Binding a helical minibinder to V-type ATP synthase subunit F

A lone tyrosine stands among the largely nonpolar side chains of our site on V-type ATP synthase subunit F from Thermosphaera aggregans. Its partner is a minibinder of 94 residues with three helices. Nothing here rests on measurement: every structure and every outcome is a prediction.

The target sequence is: MVEVKQSLFTEKKILVVGDPVLGLIGVAAGADALVYRNNCEELVSELKKSIQNYNVLIYFRNIEDDCKNFRDYVPSLKEMVLTIPLDHPKEVGKIEVAEYYKSLVKKYLGISIEF

The starting binder sequence is: SKDVEKVLKRIKKIMKIIEKLKAMAEKLDDTDYIRERIDLIQEKVKKVKEKVKKGKKKPIEAYIELIIILLQLANLYYQLLEIKEKKKEEEKKK

Predicted starting complex, target first:
Amino acid sequence: MVEVKQSLFTEKKILVVGDPVLGLIGVAAGADALVYRNNCEELVSELKKSIQNYNVLIYFRNIEDDCKNFRDYVPSLKEMVLTIPLDHPKEVGKIEVAEYYKSLVKKYLGISIEF
Amino acid sequence: SKDVEKVLKRIKKIMKIIEKLKAMAEKLDDTDYIRERIDLIQEKVKKVKEKVKKGKKKPIEAYIELIIILLQLANLYYQLLEIKEKKKEEEKKK
């Protein structure tokens, strides 16, 4: 089943890294997730093991404030994969939220995705 | 195809999330703005569904768009929690 294998491998090219809320969002949308549960060393260790399997990394920017090891690793991540830092939905404003997220994805992907 | 079926299945789950969020908003005062935004998101999800069924949107593009939709829904959920908490504080003050 060559086409089915190729579709499955292509489908799993987005990794989200964040708290349990982003984990649920990522999985619901069809991405893989790596959940930060306040263990900084474990997060970075798991990320180093798996990042080669992905083309796109989406993460919540607030992890950089909590986890120095992750913050220090970000420059290396940007060299390996397309990396999209987002603000947590709890931290964004109440107005034009859709346009905010769309502009970030457009900025980092360098293409227009029809919404 | 199998990828299209997976996207359509995830859209069904997202529609259920939308209905739950609508129910939460209807139980709270001063949520007209939030309910209007939920309705707009629901229409966007219907458009994604139709484009995927017609082959006008690749599954990978749909996954990214669904992530953005879910982030918007999470933002609205946090706004509803804020309203709910404010109501609890007002009841304690009498």

Most of the starting contacts come from the binder's third helix. Each design is made from, and compared with, the best one so far, which we call the reference. Substitutions are always in the binder.

We begin with V4L in helix 1, together with E61D and I69F in helix 3. None of the original residues has a steady contact with the target. The predicted binding outcome, with the starting design as the point of comparison, is a loss. The binder cannot be placed reliably, so contacts do not explain the result, and no single substitution can be blamed.

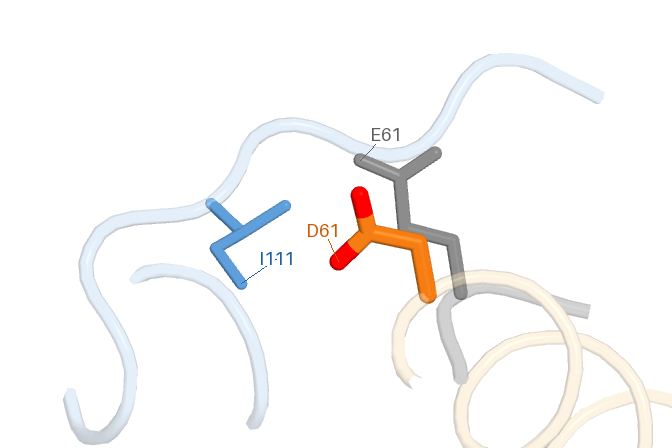
E61D is shown near target I111, with the old side chain gray, the new one orange and target residues blue, as in all the close-ups. These views use one predicted model apiece and draw its polar contacts as dashes; a bond that most other predictions lack is treated as absent in the text.

Now take K6M in helix 1 with Y63F and Q72E in helix 3. Binder K6 forms a salt bridge with target E11, Y63 rests on target A29 and G30, and Q72 meets target A98. The modelled complex is likely about as tight as with the reference, which we keep. M6 has no steady partner, F63 adds target I14 to its contacts, and E72 stays on target A98. Either the salt bridge matters little or the other changes offset its loss.

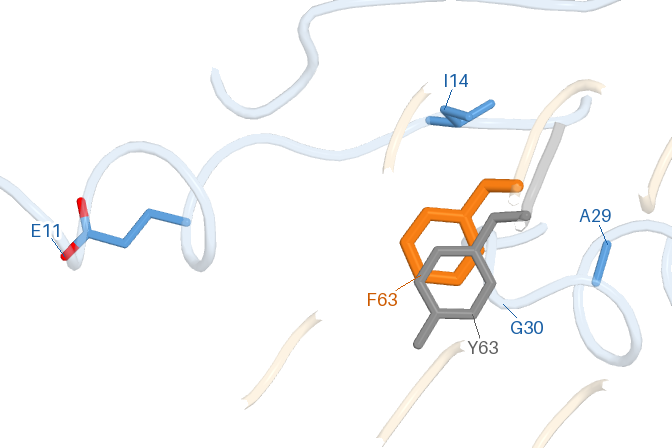
Y63F is shown with target E11, I14, A29 and G30.

L71D changes a leucine in helix 3 that lies against target F60, P89 and Y101. Following this substitution, predicted binding is greatly reduced. No dependable arrangement of the complex emerges. The likely cause is that aspartate must shed water to enter a nonpolar pocket, where it finds no opposite charge and fills less space than leucine.

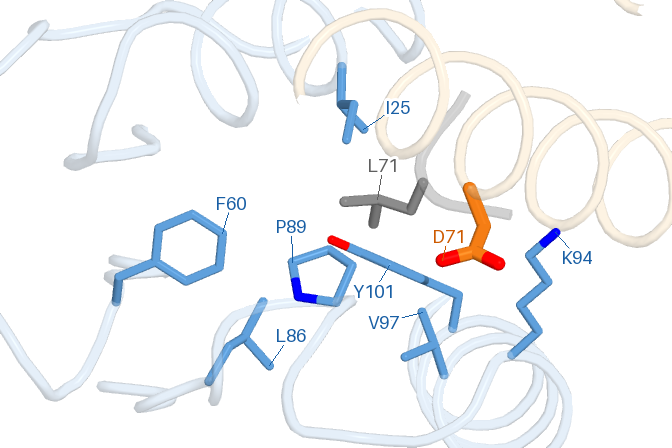
L71D is shown among target I25, F60, L86, P89 and Y101.

The next design combines R10Y in helix 1 with Y63F and A74S in helix 3. Binder R10 and Y63 both lean on target A29 and G30, while A74 touches target P89. Against the reference, the computed outcome is a loss, and the binder's position becomes uncertain. Y63F has already appeared in a neutral combination, which casts suspicion on the other two substitutions without separating them.

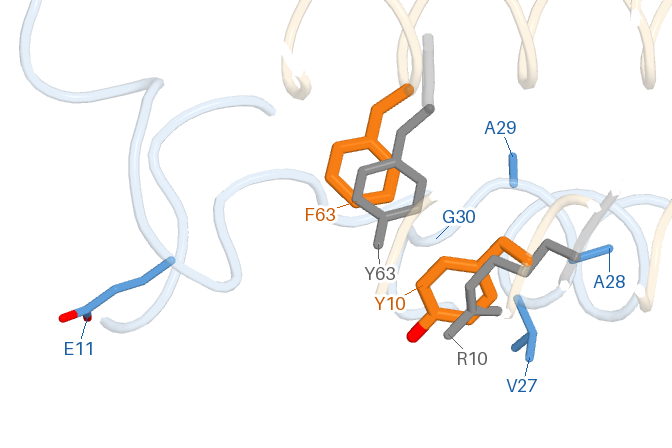
R10Y and Y63F are shown with target E11, V27, A28, A29 and G30.

Consider K44R in helix 2, K57R in the following loop and I67T in helix 3. Binder K44 sits near the like charge of target K102, K57 hydrogen bonds to the backbone of target E114, and I67 contacts target I14, A29 and I58. The complex is predicted to be looser than with the reference, and its geometry is unresolved. A smaller, polar threonine may suit that nonpolar patch poorly, although the arginines could also contribute.

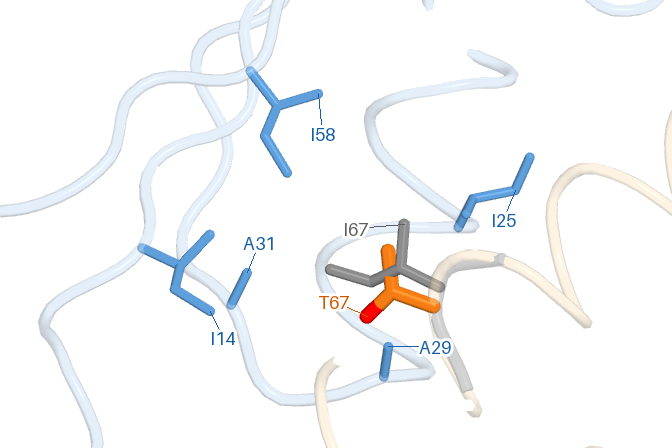
I67T, with the variant laid onto the earlier design's pose, is shown with target I14, I25, A29 and I58.

Next come A23E in helix 1 and Y63K and E65V in helix 3. Binder A23 has no steady target contact, Y63 rests on target A29 and G30, and E65 lies against target F115. Following these substitutions, predicted binding is greatly enhanced, and this design becomes the reference. E23 still has no partner, K63 lies along target I14 and G30, and V65 keeps the contact with target F115. Valine is plausibly a better neighbor for an aromatic ring than a carboxylate is, and lysine can offer its hydrocarbon stem, but the credit belongs to the group.

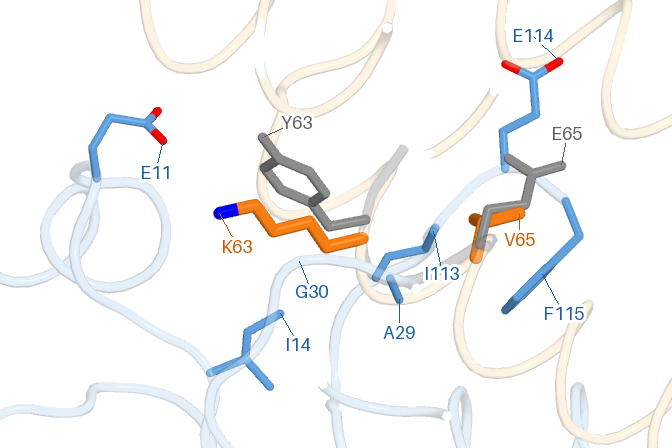
Y63K and E65V are shown with target I14, A29, G30, I113 and F115.

We now examine E61D alone. In the current reference, this helix 3 glutamate touches target I113. The predicted binding outcome, compared with the reference, is a loss. D61 makes no steady contact, suggesting that a side chain one methylene shorter no longer reaches the target.

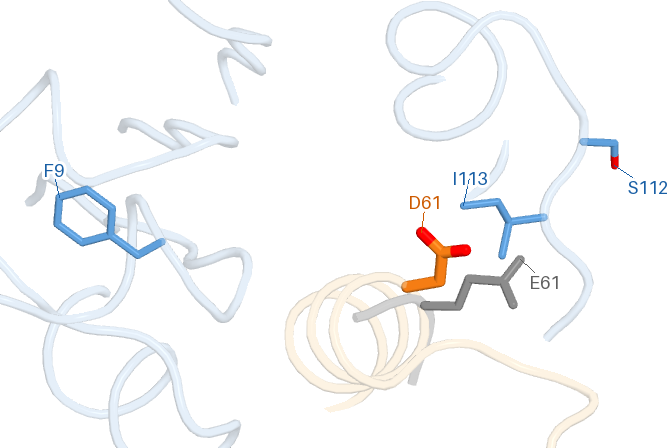
E61D is shown with target F9, S112 and I113.

K63R exchanges one positive residue for another where helix 3 meets target I14 and G30. The modelled complex is likely looser than with the reference. R63 only grazes target K12, I14, A29 and G30, although binder R10 gains a hydrogen bond to the backbone of target V27. Since the charge is unchanged, the broad guanidinium group probably fits this surface less well than lysine does.

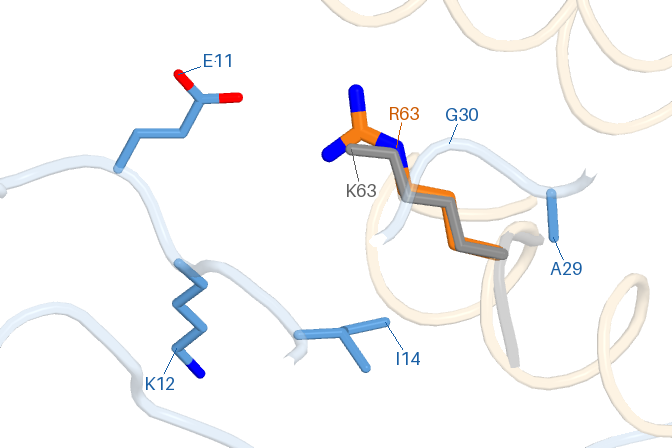
K63R is shown with target K12, I14, A29 and G30.

Farther along helix 3, Q79K replaces a glutamine that rests against target K94. With this substitution, computed binding is reduced. K79 hardly meets target K94, and the salt bridge from binder E82 to that lysine disappears. Binder N75 also trades a hydrogen bond to the backbone of target G93 for one to that of V92. Repulsion between the two lysines is a reasonable explanation.

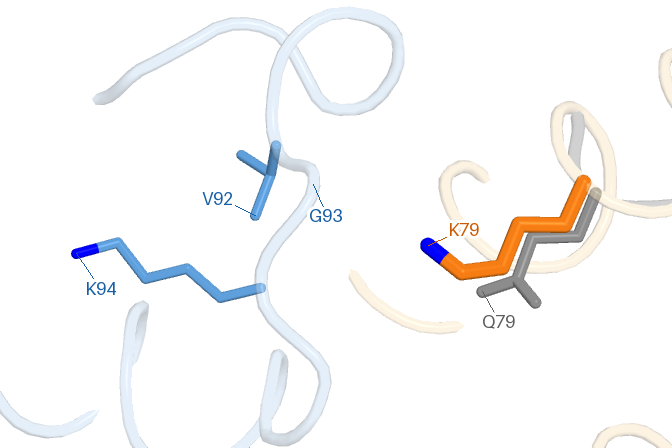
Q79K is shown with target V92, G93 and K94.

Take R10K in helix 1 with L71F and N75K in helix 3. Binder R10 touches target A29 and G30, and L71 touches target I25, P89 and Y101. Binder N75 meets target V97 and hydrogen bonds to the target backbone at P89 and G93. The predicted outcome relative to the reference is a large loss, with no trustworthy placement of the binder. The ring may crowd the pocket, and lysine may fail to reproduce the short amide's hydrogen bonds, but this design isolates neither effect.

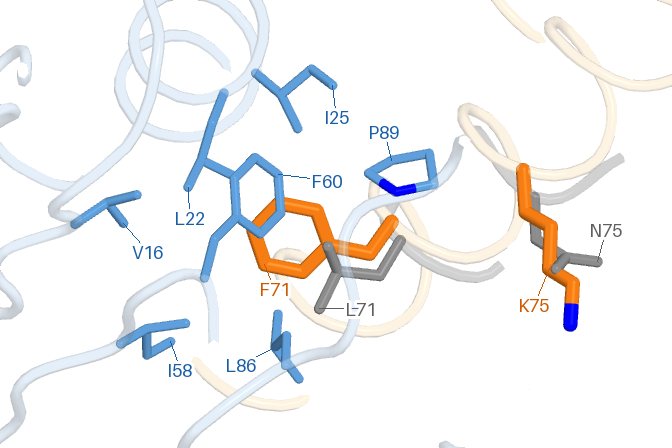
L71F and N75K are shown with target L22, I25, F60, L86 and P89.

I69F, now on its own, changes a helix 3 residue with no steady target contact. The modelled complex is likely tighter than with the reference, so we carry the substitution forward. F69 reaches target F115, and binder V65 gains a contact with target I113. The larger ring appears to extend the nonpolar surface that holds the target's tail. Notice that I69F was also in our first design, which lost: a group's outcome need not describe each member.

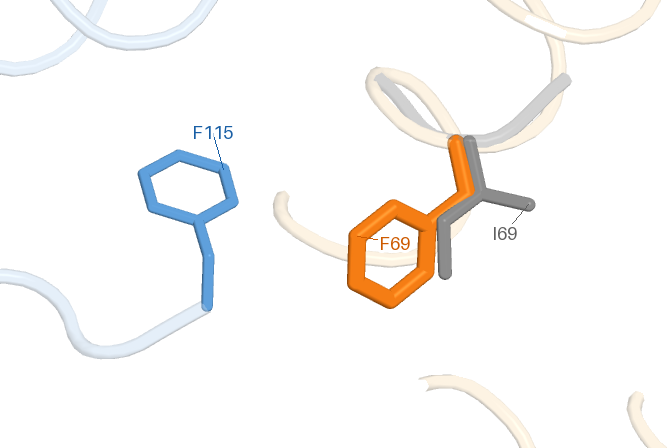
I69F is shown with target F115.

K44S removes the helix 2 lysine that sits close to target K102. Following this substitution, predicted binding is essentially unaltered, and the reference stays. S44 has no steady partner, while binder I64 picks up target L109. The neighboring like charges apparently cost little, perhaps because flexible lysines can turn away from each other.

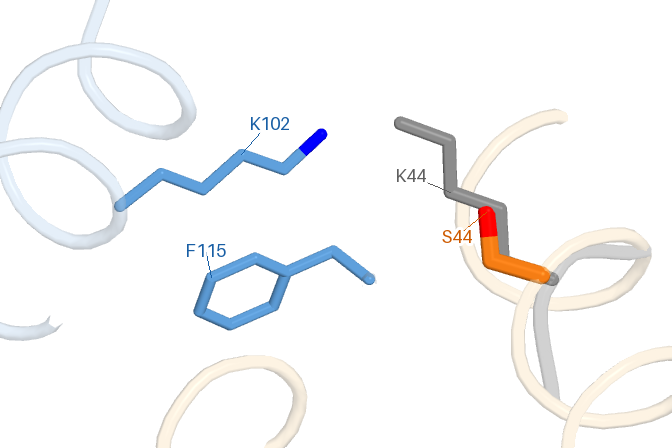
K44S is shown with target K102 and F115.

Near the start of helix 3, I60Q replaces an isoleucine touching target K12 and I14. The computed binding outcome is a wash, and we keep the reference. Q60 contacts target F9 and I14 and hydrogen bonds to the backbone of target K12. Other contacts appear too, including a hydrogen bond from binder K63 to the backbone of target G30. The new bonds may merely repay the cost of taking polar groups out of water.

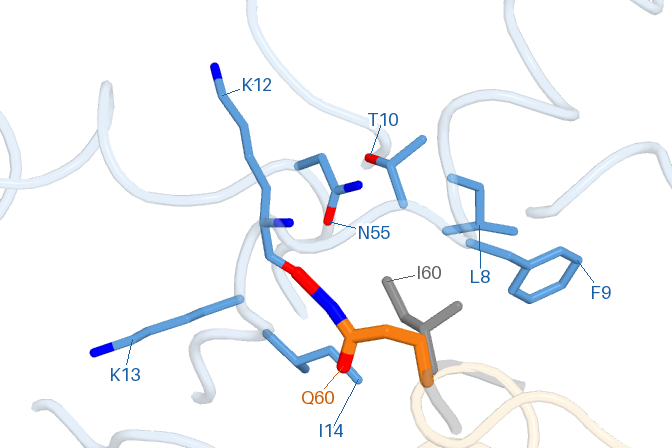
I60Q is shown with target F9, K12, I14 and N55.

Now consider L71F alone, at the helix 3 leucine surrounded by target I25, F60, P89 and Y101. The complex is predicted to be much looser than with the reference, and no clear binding mode is found. Nonpolar character is evidently not enough. With these neighboring binder residues, the rigid ring probably lacks room.

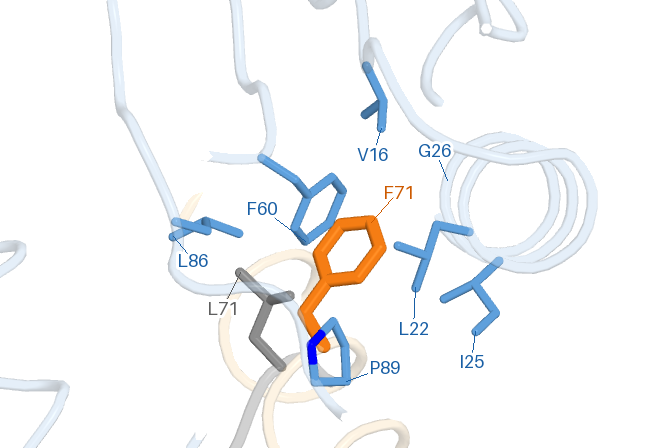
L71F is shown among target L22, I25, F60, L86 and P89.

The next design joins K44S and I60Q with K57L, in the loop between their helices. Binder K44 lies near target K102, K57 hydrogen bonds to the backbone of target E114, and I60 touches target K12 and I14. Following these substitutions, predicted binding is enhanced, and all three enter the reference. S44 now bonds to the backbone of target E114, L57 just brushes target I111, and Q60 touches target I14 and hydrogen bonds to target N55.

Elsewhere, binder R37 gains a hydrogen bond to the backbone of target F115, and binder V48 meets target I113. Binder I64 exchanges target I113 for I58, binder K63 leaves target G30, and binder K51 loses its salt bridge to target E114. The target's tail seems to settle against helix 2. Since K44S and I60Q are each neutral alone, K57L may permit this shift, or the three may act together.

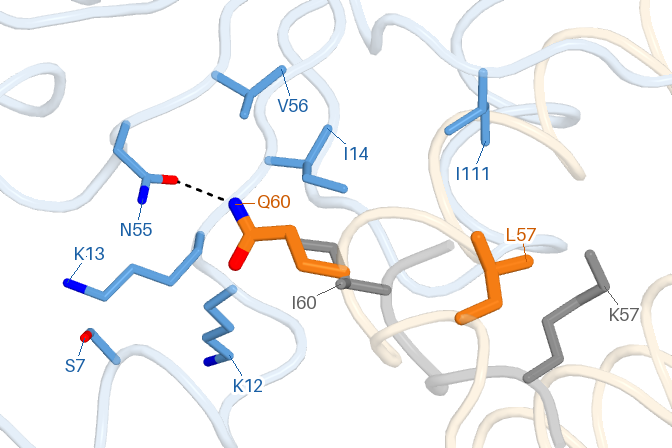
I60Q and K57L are shown with target K12, I14, N55, V56 and I111.

We turn to D3E in helix 1 with I67L and L71F in helix 3. Binder D3 has no steady contact, I67 meets target I25, G26, A29 and I58, and L71 meets target I25, F60, L86, P89 and Y101. The predicted outcome against the reference is a wash, so the substitutions are not kept. E3 remains without a partner, and L67 touches target I14, V16, G26 and A29. F71 sits among target L22, I25, F60, L86 and Y101, and its backbone hydrogen bonds to that tyrosine. Leucine at 67 may make room for the ring that was so costly before, although D3E and the changed reference could also matter.

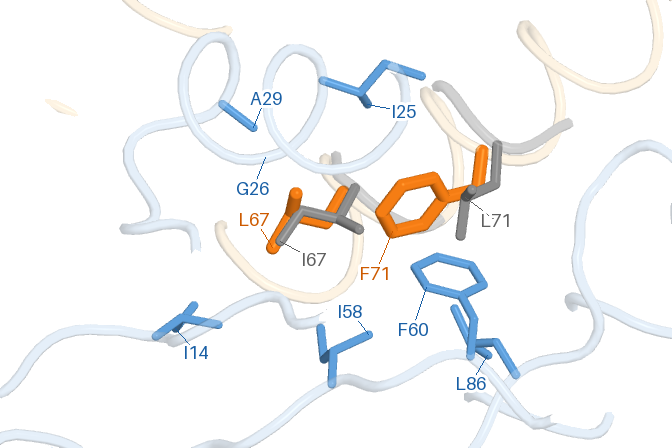
L71F and I67L are shown with target I14, I25, G26, A29, F60 and L86.

Consider I64M, F69Y and N75L, all in helix 3. Binder I64 contacts target V56, I58 and L109, and F69 contacts target I113 and F115. Binder N75 touches target P89 and V97 and bonds to the target backbone at P89 and G93. The modelled complex is likely far looser than with the reference, and its structure is too uncertain to read. Leucine's side chain cannot form asparagine's hydrogen bonds, which is one plausible cause, but the methionine or the added hydroxyl may also fit badly.

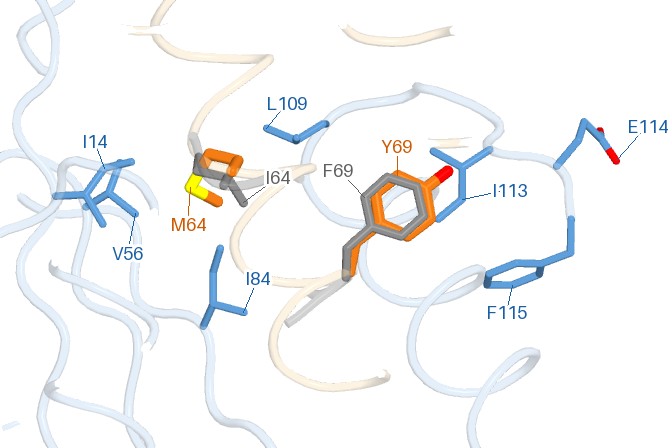
I64M and F69Y are shown with target I14, V56, L109, I113 and F115.

The best design overall carries A23E, K44S, K57L, I60Q, Y63K, E65V and I69F. It is predicted to bind far better than the start, and its interface is modelled with confidence.

Its sequence is: SKDVEKVLKRIKKIMKIIEKLKEMAEKLDDTDYIRERIDLIQESVKKVKEKVKKGKLKPQEAKIVLIIFLLQLANLYYQLLEIKEKKKEEEKKK

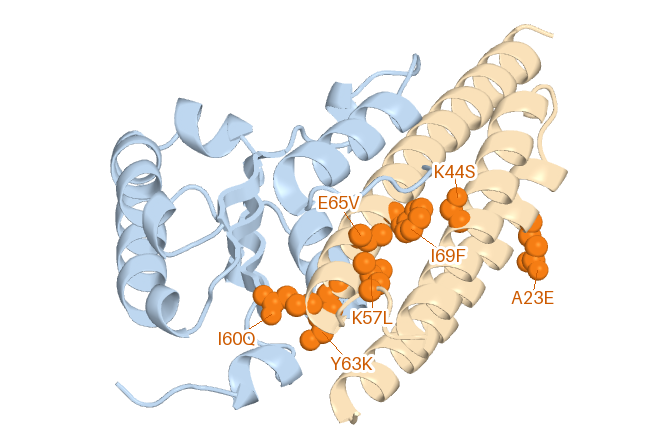
The whole final complex is shown with the target pale blue, the binder pale orange and the side chains that differ from the start as orange spheres.

What does this target want from a binder? The predictions favor a helix with a closely fitted aliphatic core, in which binder I64, I67, I68 and L71 cover the surface around target I25, I58, F60, L86 and Y101. Leucine is the safest choice at binder position 71, where phenylalanine is tolerated only in a design that also has L67. They also favor nonpolar partners for target I113 and F115, supplied by binder V48, V65 and the aromatic F69, with backbone hydrogen bonds to that tail from binder R37 and S44. The binder's S44, L57 and Q60 are favored as a set.

Around this core, the predictions favor keeping glutamate at binder position 61, lysine at 63, and a neutral glutamine at 79 beside the salt bridge from binder E82 to target K94. Binder R10 and N75 hydrogen bond to the target backbone and seem worth preserving, though neither is changed alone. The changes they disfavor are a buried charge or unaccommodated bulk at binder position 71, a shorter acid at 61, arginine at 63, and a positive charge at 79 facing target K94.